User: What chemical problem does this site on the DUF3081 domain-containing protein from unclassified Oleiphilus pose for a nanobody?

Advisor: The site mixes hydrophobic and charged side chains across helix, strand and loop, so a binder must cover greasy surface while accommodating the polar groups beside it. All structures and outcomes here are inferred from computation, not measured.

User: Here are the sequences, numbered sequentially rather than by an antibody scheme.

Target: MENRIEVRKLLLAAEKVRQHGEQKSGRYFYSGLTLEMSFDGYTFVLSTPKASISVFFHNKFQANYRNNIELEELYDLACKIAKTDAA

Starting nanobody: DVQLVESGGGVVQPGGSLRLSCVASGYTISDYVMGWYRQAPGKEREKVAHIALFGATYYADSAKGRFTISRDESKNTVYLQMNSLRPEDTAAYYCRAEGFFSDDSYWGQGTLVTVSS

Predicted complex (target, then binder):
């Protein structure tokens, strides 16, 4: 599962969450996806209640999940949000 | 073949303003953290500013309040607006692109800024 994750799609999803999401305590929430960004703009975290993906500079990421289903759910949600044309 | 070409350097009096431009070719600047660095004679190269993901900006203490980094994705260009220039701002200014999706890092050739009476 992890070898199918595309960092570019995660960035696109994060951009949508930032643009359309509700901001609360330094985090953005949109359609079940939470975004947390670093101050310097080099890293961000996308999460659901069950899983998270931390995205790092130079096309790197680290996922935290209990099973592949939870990671797949997070990634599928991110891909759906990345394709959203409007709010 | 990624190339960065800086322009806009020159000679200006103290208190003056300059706008540096960095035109990128061979890639889209939104995939990169774009930065401005400078190197004065006898000194190490130092970061002045960067613009990164989501438009996040950073400024060195020496630049805060006087310099503004921005980008125009339609022109594939990054700018450094420098106001209230001081003699200590005299340096060669370099544009840098650091890849978010790769290990690539690129430098421009530099543009000279001289602040002198």
């Amino acid at each position: 599962m992890e070898n199918r994750i595309e960092v570019r799609k995660l960035l696109l999803a994060a951009e949508k969450v930032r643009q359309h999401g509700e901001q609360k305590s330094g985090r953005y929430f949109y359609s079940g996806l939470t975004l947390e960004m670093s101050f310097d703009g080099y890293t961000f975290v996308l999460s659901t209640p069950k899983a998270s993906i931390s995205v790092f500079f130079h096309n790197k990421f680290q996922a935290n999940y209990r099973n592949n289903i939870e990671l797949e759910e997070l990634y599928d949600l991110a891909c759906k949000i990345a394709k959203t044309d409007a709010a | 073949d990624v190339q960065l070409v800086e322009s806009g350097g020159g000679v200006v009096q103290p208190g003056g303003s300059l706008r540096l431009s960095c035109v990128a070719s061979g890639y889209t600047i939104s995939d990169y953290v774009m930065g401005w660095y400078r190197q004065a004679p006898g000194k190490e190269r130092e970061k002045v500013a960067h613009i990164a993901l989501f438009g996040a900006t950073y400024y060195a203490d020496s630049a805060k309040g006087r310099f503004t980094i921005s980008r125009d994705e339609s022109k594939n260009t990054v700018y450094l607006q420098m106001n209230s220039l001081r003699p200590e701002d005299t340096a060669a200014y370099y544009c840098r692109a650091e890849g978010f999706f790769s290990d690539d890092s690129y430098w421009g050739q530099g543009t000279l800024v001289t602040v002198s009476s």

Each trial edits the parent sequence, the best design so far. Is binding preserved with F54→L + G99→S?

Advisor: Preserved and improved, the predictions say. In CDR2, leucine keeps the ring's packing against target L11, A14, E15, M37 and F44, and its backbone hydrogen-bonds to R18. In CDR3, S99 loses glycine's backbone bond to target H58. Binder S102 also loses its bond to H58, while D103 gains one. Neither edit can be credited alone, and both enter the parent sequence.

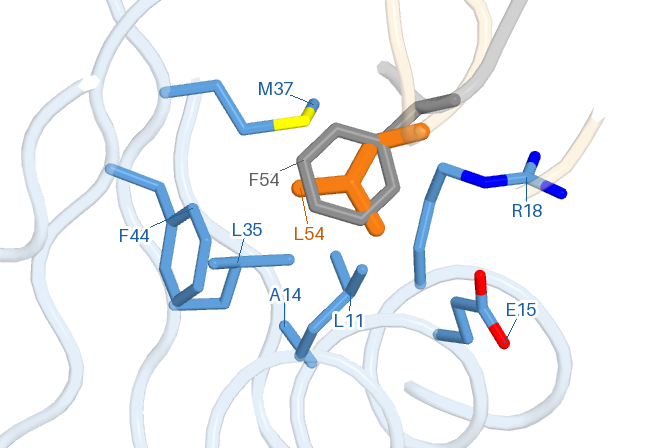
F54→L beside target L11, M37 and F44, with the old side chain gray, the new orange and target residues blue. Only one of the repeated predictions is pictured each time, with dashes for its possible hydrogen bonds; the text counts only contacts that most of the models share.

User: Would dropping D31→Y + L54→Y mean missing a better binder?

Advisor: No, predicted binding declines sharply, and no reliable pose emerges. CDR1's D31 forms a salt bridge with target R8 that tyrosine cannot replace, and Y54 brings a hydroxyl to a largely hydrophobic patch. Either could be responsible.

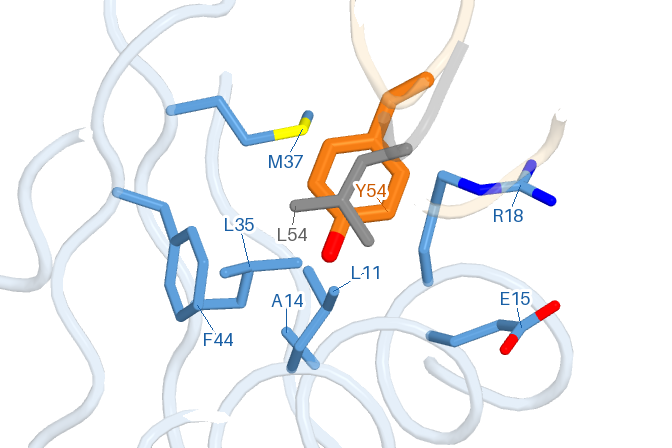
L54→Y with target L11, M37 and F44.

User: Claim: V33→A + F100→G binds about as well as the parent sequence. True or false?

Advisor: False; it is predicted to bind far worse, with no dependable pose. In the parent sequence, CDR1's V33 rests on target Y42 and F57, while CDR3's F100 contacts V7, F44, V55, F56 and F57. Shrinking both probably removes too much hydrophobic surface.

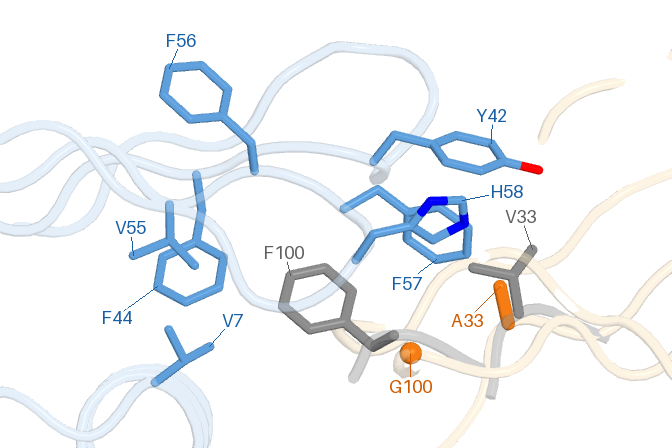
V33→A + F100→G laid onto the earlier pose, with target Y42, F44 and F57.

User: Does F100→L alone bind more tightly or more loosely?

Advisor: More loosely, by prediction. Leucine keeps the backbone hydrogen bonds to target H58 and N59 and touches V7, L11 and F57, but loses F44, V55 and F56. The ring apparently fills this pocket more completely.

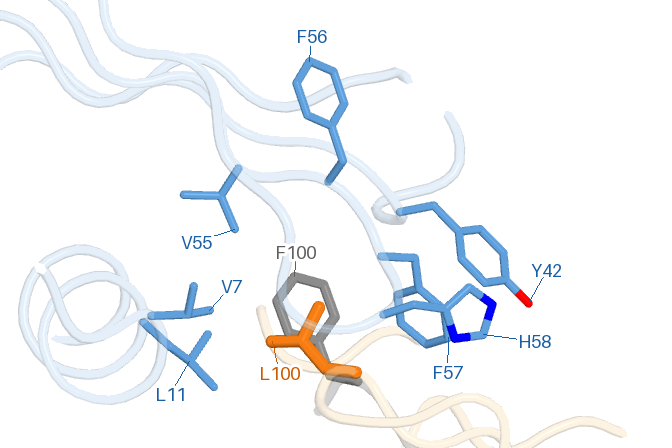
F100→L with target V7, L11 and F57.

User: Does D103→E leave binding unchanged?

Advisor: Yes, essentially unchanged in the model. This longer CDR3 acid leans against target H58 instead of hydrogen-bonding to it, while binder S102 regains its backbone bond there. The exchange may even out, and the parent sequence keeps D103.

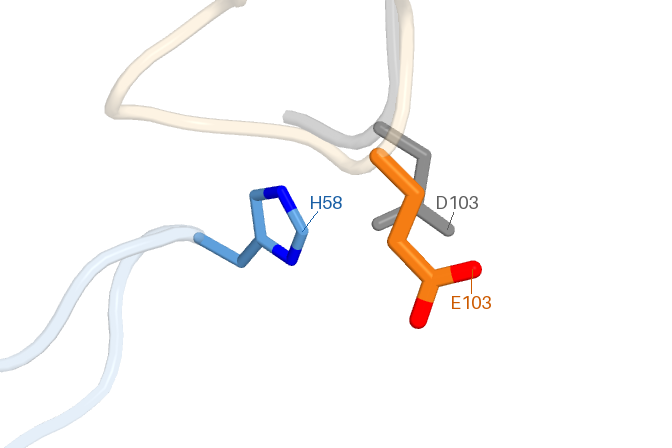
D103→E with target H58.

User: Describe the binding consequence of V33→N + F100→I.

Advisor: Decline, and a large predicted one. N33 still touches target Y42 and F57, though with a polar amide. I100 keeps the backbone bonds but packs only against F57, so an underfilled pocket is a plausible contributor.

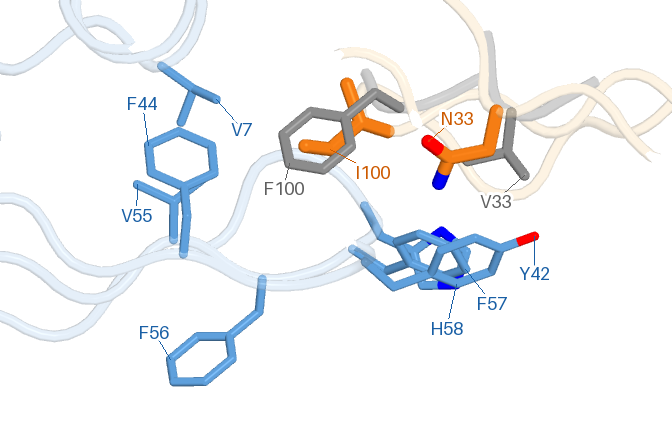
V33→N + F100→I with target Y42, F44 and F57.

User: Is binding preserved with L53→V?

Advisor: Yes, and predicted to improve. This CDR2 position touches target L11 before and after, so the contacts don't explain the gain. V53 joins the parent sequence.

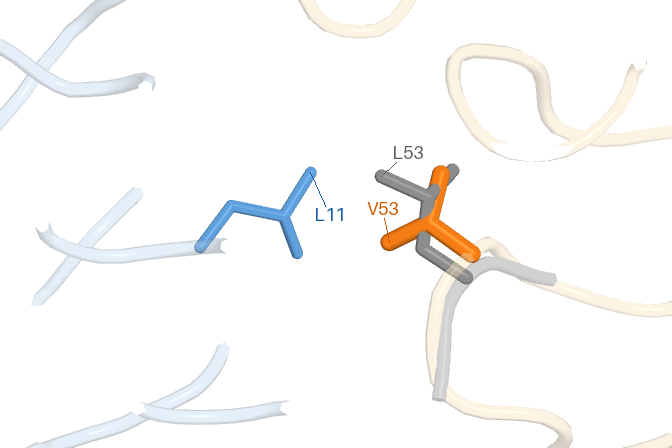
L53→V with target L11.

User: I'm tempted to drop S30→N + F101→L. Would I miss a better binder?

Advisor: No, it is expected to bind about the same. CDR1's position 30 only grazes the target helix with either residue. In CDR3, L101 keeps target V7 and R8 but loses L11, and binder D103 loses its bond to H58. Those losses seem tolerable, but neither edit is carried forward.

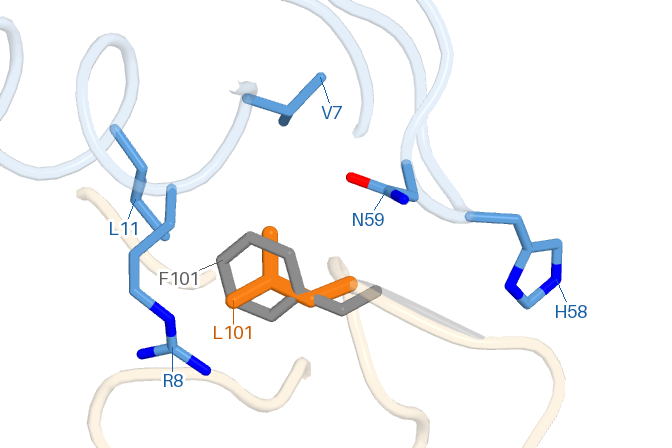
F101→L with target V7, R8 and L11.

User: Claim: D31→N + F101→M and the parent sequence bind about equally. True or false?

Advisor: False; the variant's computed binding is worse. Neutral N31 gives up the salt bridge with target R8, and M101 keeps V7 and R8 but loses L11. Since L101 lost that contact without evident cost, the missing charge is the likelier cause.

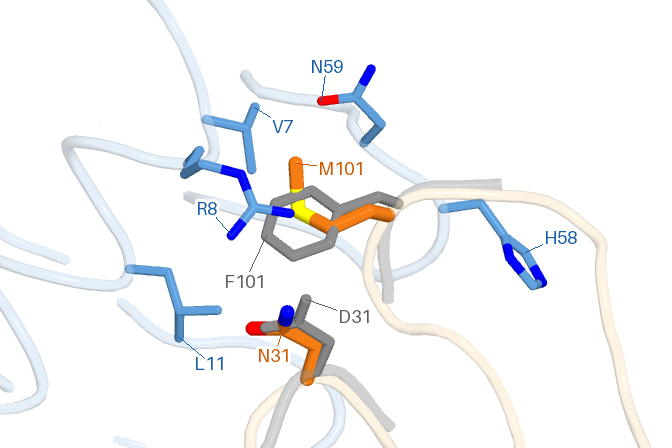
D31→N + F101→M with target V7, R8 and L11.

User: Is A56→V + F101→L tighter or looser?

Advisor: Tighter, according to the model. CDR2's A56 only skims the target's F39–G41 loop, whereas valine packs against M37, D40 and G41. L101 again loses target L11. Binder L54 gains target L35, although D103 loses its bond to H58 and D31 now sits near the like-charged target E15. The earlier neutral pair containing L101 points toward V56 as the help, without proving it. Both enter the parent sequence.

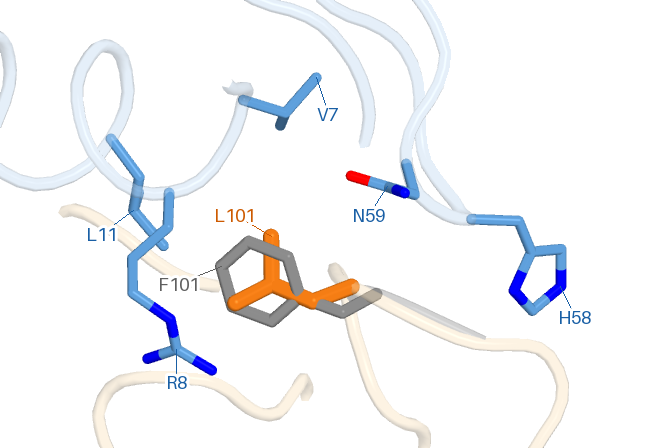
F101→L with target V7, R8 and L11.

User: Does L54→E + S102→T leave binding unchanged?

Advisor: No, predicted binding falls steeply. E54 keeps target M37, F44 and the backbone bond to R18, but loses L11, A14, E15 and L35. A carboxylate probably suits this greasy patch poorly. T102 also loses serine's backbone bond to target H58, so the blame may be shared.

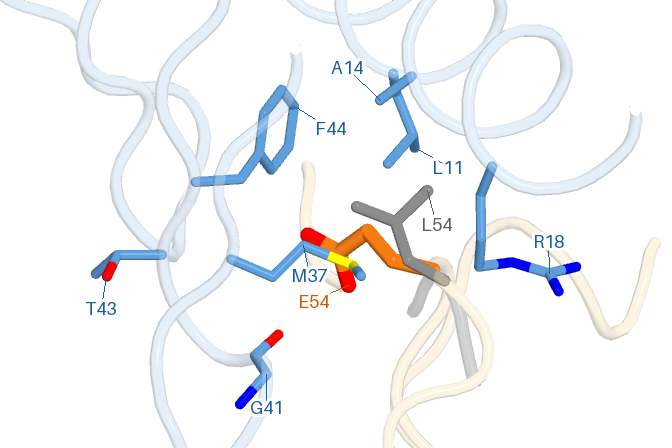
L54→E with target R18, M37 and F44.

User: What follows from F100→V + S102→Y?

Advisor: Decline, predicted to be severe. Y102 preserves the backbone bond to target H58. V100 retains its backbone bonds too, but packs only against F57, as isoleucine did. This suggests that backbone pairing cannot make up for a poorly filled pocket.

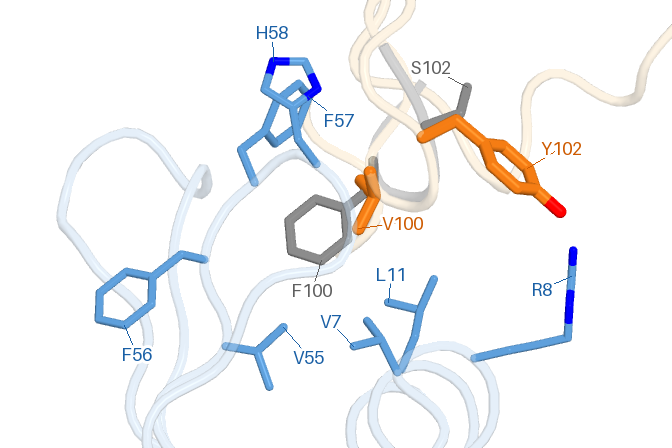
F100→V + S102→Y with target V7, F56, F57 and H58.

User: Is binding preserved with S99→H + F100→L?

Advisor: No, it is greatly reduced in the prediction, and the nanobody docks differently. H99 hydrogen-bonds to target D76 and K83, where serine only brushed F57 and H58. L100 leaves the hydrophobic pocket for target E72, E73 and D76. These contacts belong to another pose, so they say little about fit at the original site.

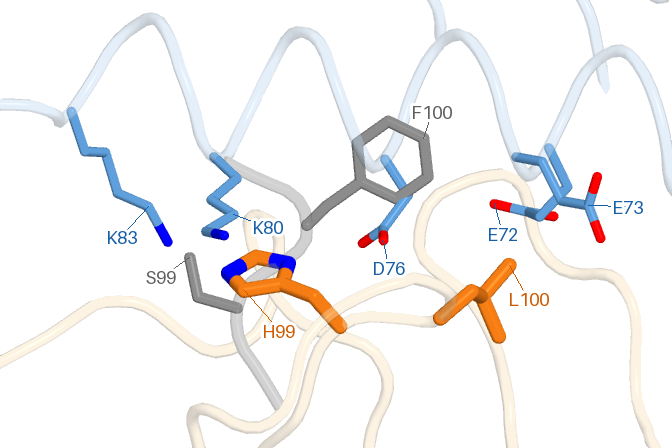
S99→H + F100→L with target E72, D76 and K83, the old binder laid onto the new pose.

User: Would dropping S30→F + F100→L cost me a better binder?

Advisor: No, modelled binding is about level. L100 again loses target F44, V55 and F56, and binder D31 loses its salt bridge. However, F30 packs against target L11, L12 and E15, where serine made little contact. That added surface may offset the losses. The parent sequence stays as it is.

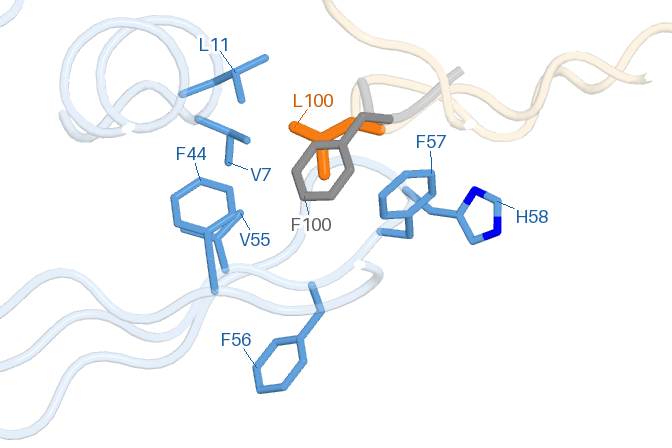
F100→L with target V7, L11 and F57.

User: Claim: A52→D + F100→W binds about as well as the parent sequence. True or false?

Advisor: False; the prediction is much worse and yields no trustworthy pose. CDR2's A52 lies against target G41, where aspartate would add bulk and charge next to the acidic D40. Tryptophan may also overfill F100's pocket, but the two effects cannot be separated.

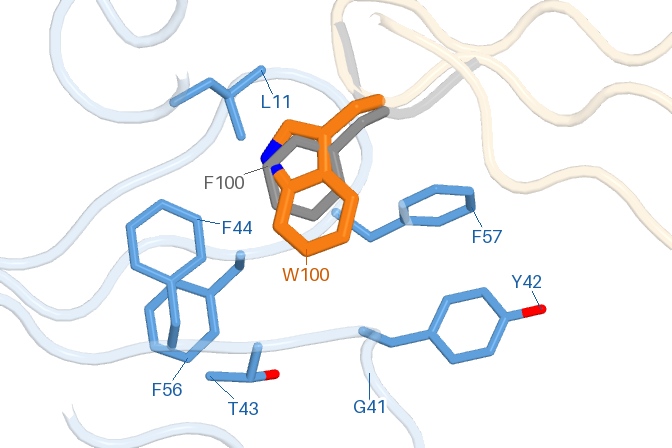
F100→W with target F44, F56 and F57.

User: Does L54→G tighten or loosen binding?

Advisor: It loosens predicted binding greatly. Glycine makes backbone bonds to target E15 and R18, and binder R71 gains a salt bridge with E15, but all of leucine's packing disappears. This lone edit suggests that the hydrophobic side chain matters more than those polar gains.

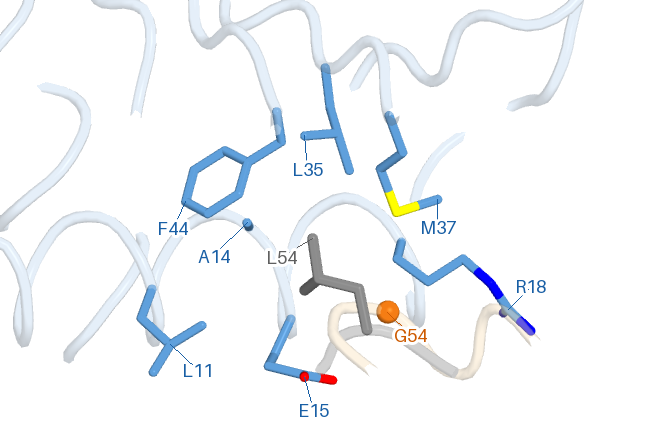
L54→G with target L11, E15, R18, M37 and F44.

User: Which design comes out best overall?

Advisor: The one carrying L53→V + F54→L + A56→V + G99→S + F101→L. It is predicted to bind far better than the start, with a confidently modelled interface.

Final nanobody: DVQLVESGGGVVQPGGSLRLSCVASGYTISDYVMGWYRQAPGKEREKVAHIAVLGVTYYADSAKGRFTISRDESKNTVYLQMNSLRPEDTAAYYCRAESFLSDDSYWGQGTLVTVSS

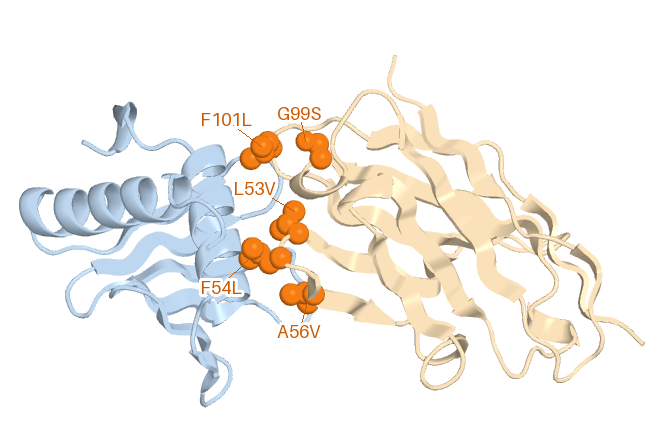
The final complex, with the target pale blue, the binder pale orange and changed side chains as orange spheres.

User: What does this target want from a binder?

Advisor: The predictions favor two hydrophobic anchors. One is phenylalanine at binder position 100, filling the pocket of target V7, F44 and V55–F57 while its backbone pairs with H58 and N59. The other is leucine at 54, against target L11, A14, L35, M37 and F44.

Around these, they favor an acid at binder 31 for target R8, and compact nonpolar residues at 33, 52, 53 and 56. Positions 30, 101 and 103 appear more forgiving.

They disfavor stripping the side chain from 54 or shrinking 100, although leucine at 100 holds level when paired with F30. On the weaker evidence of paired edits, they also argue against charge at 52 or 54, tyrosine at 54, tryptophan at 100 and losing the acid at 31.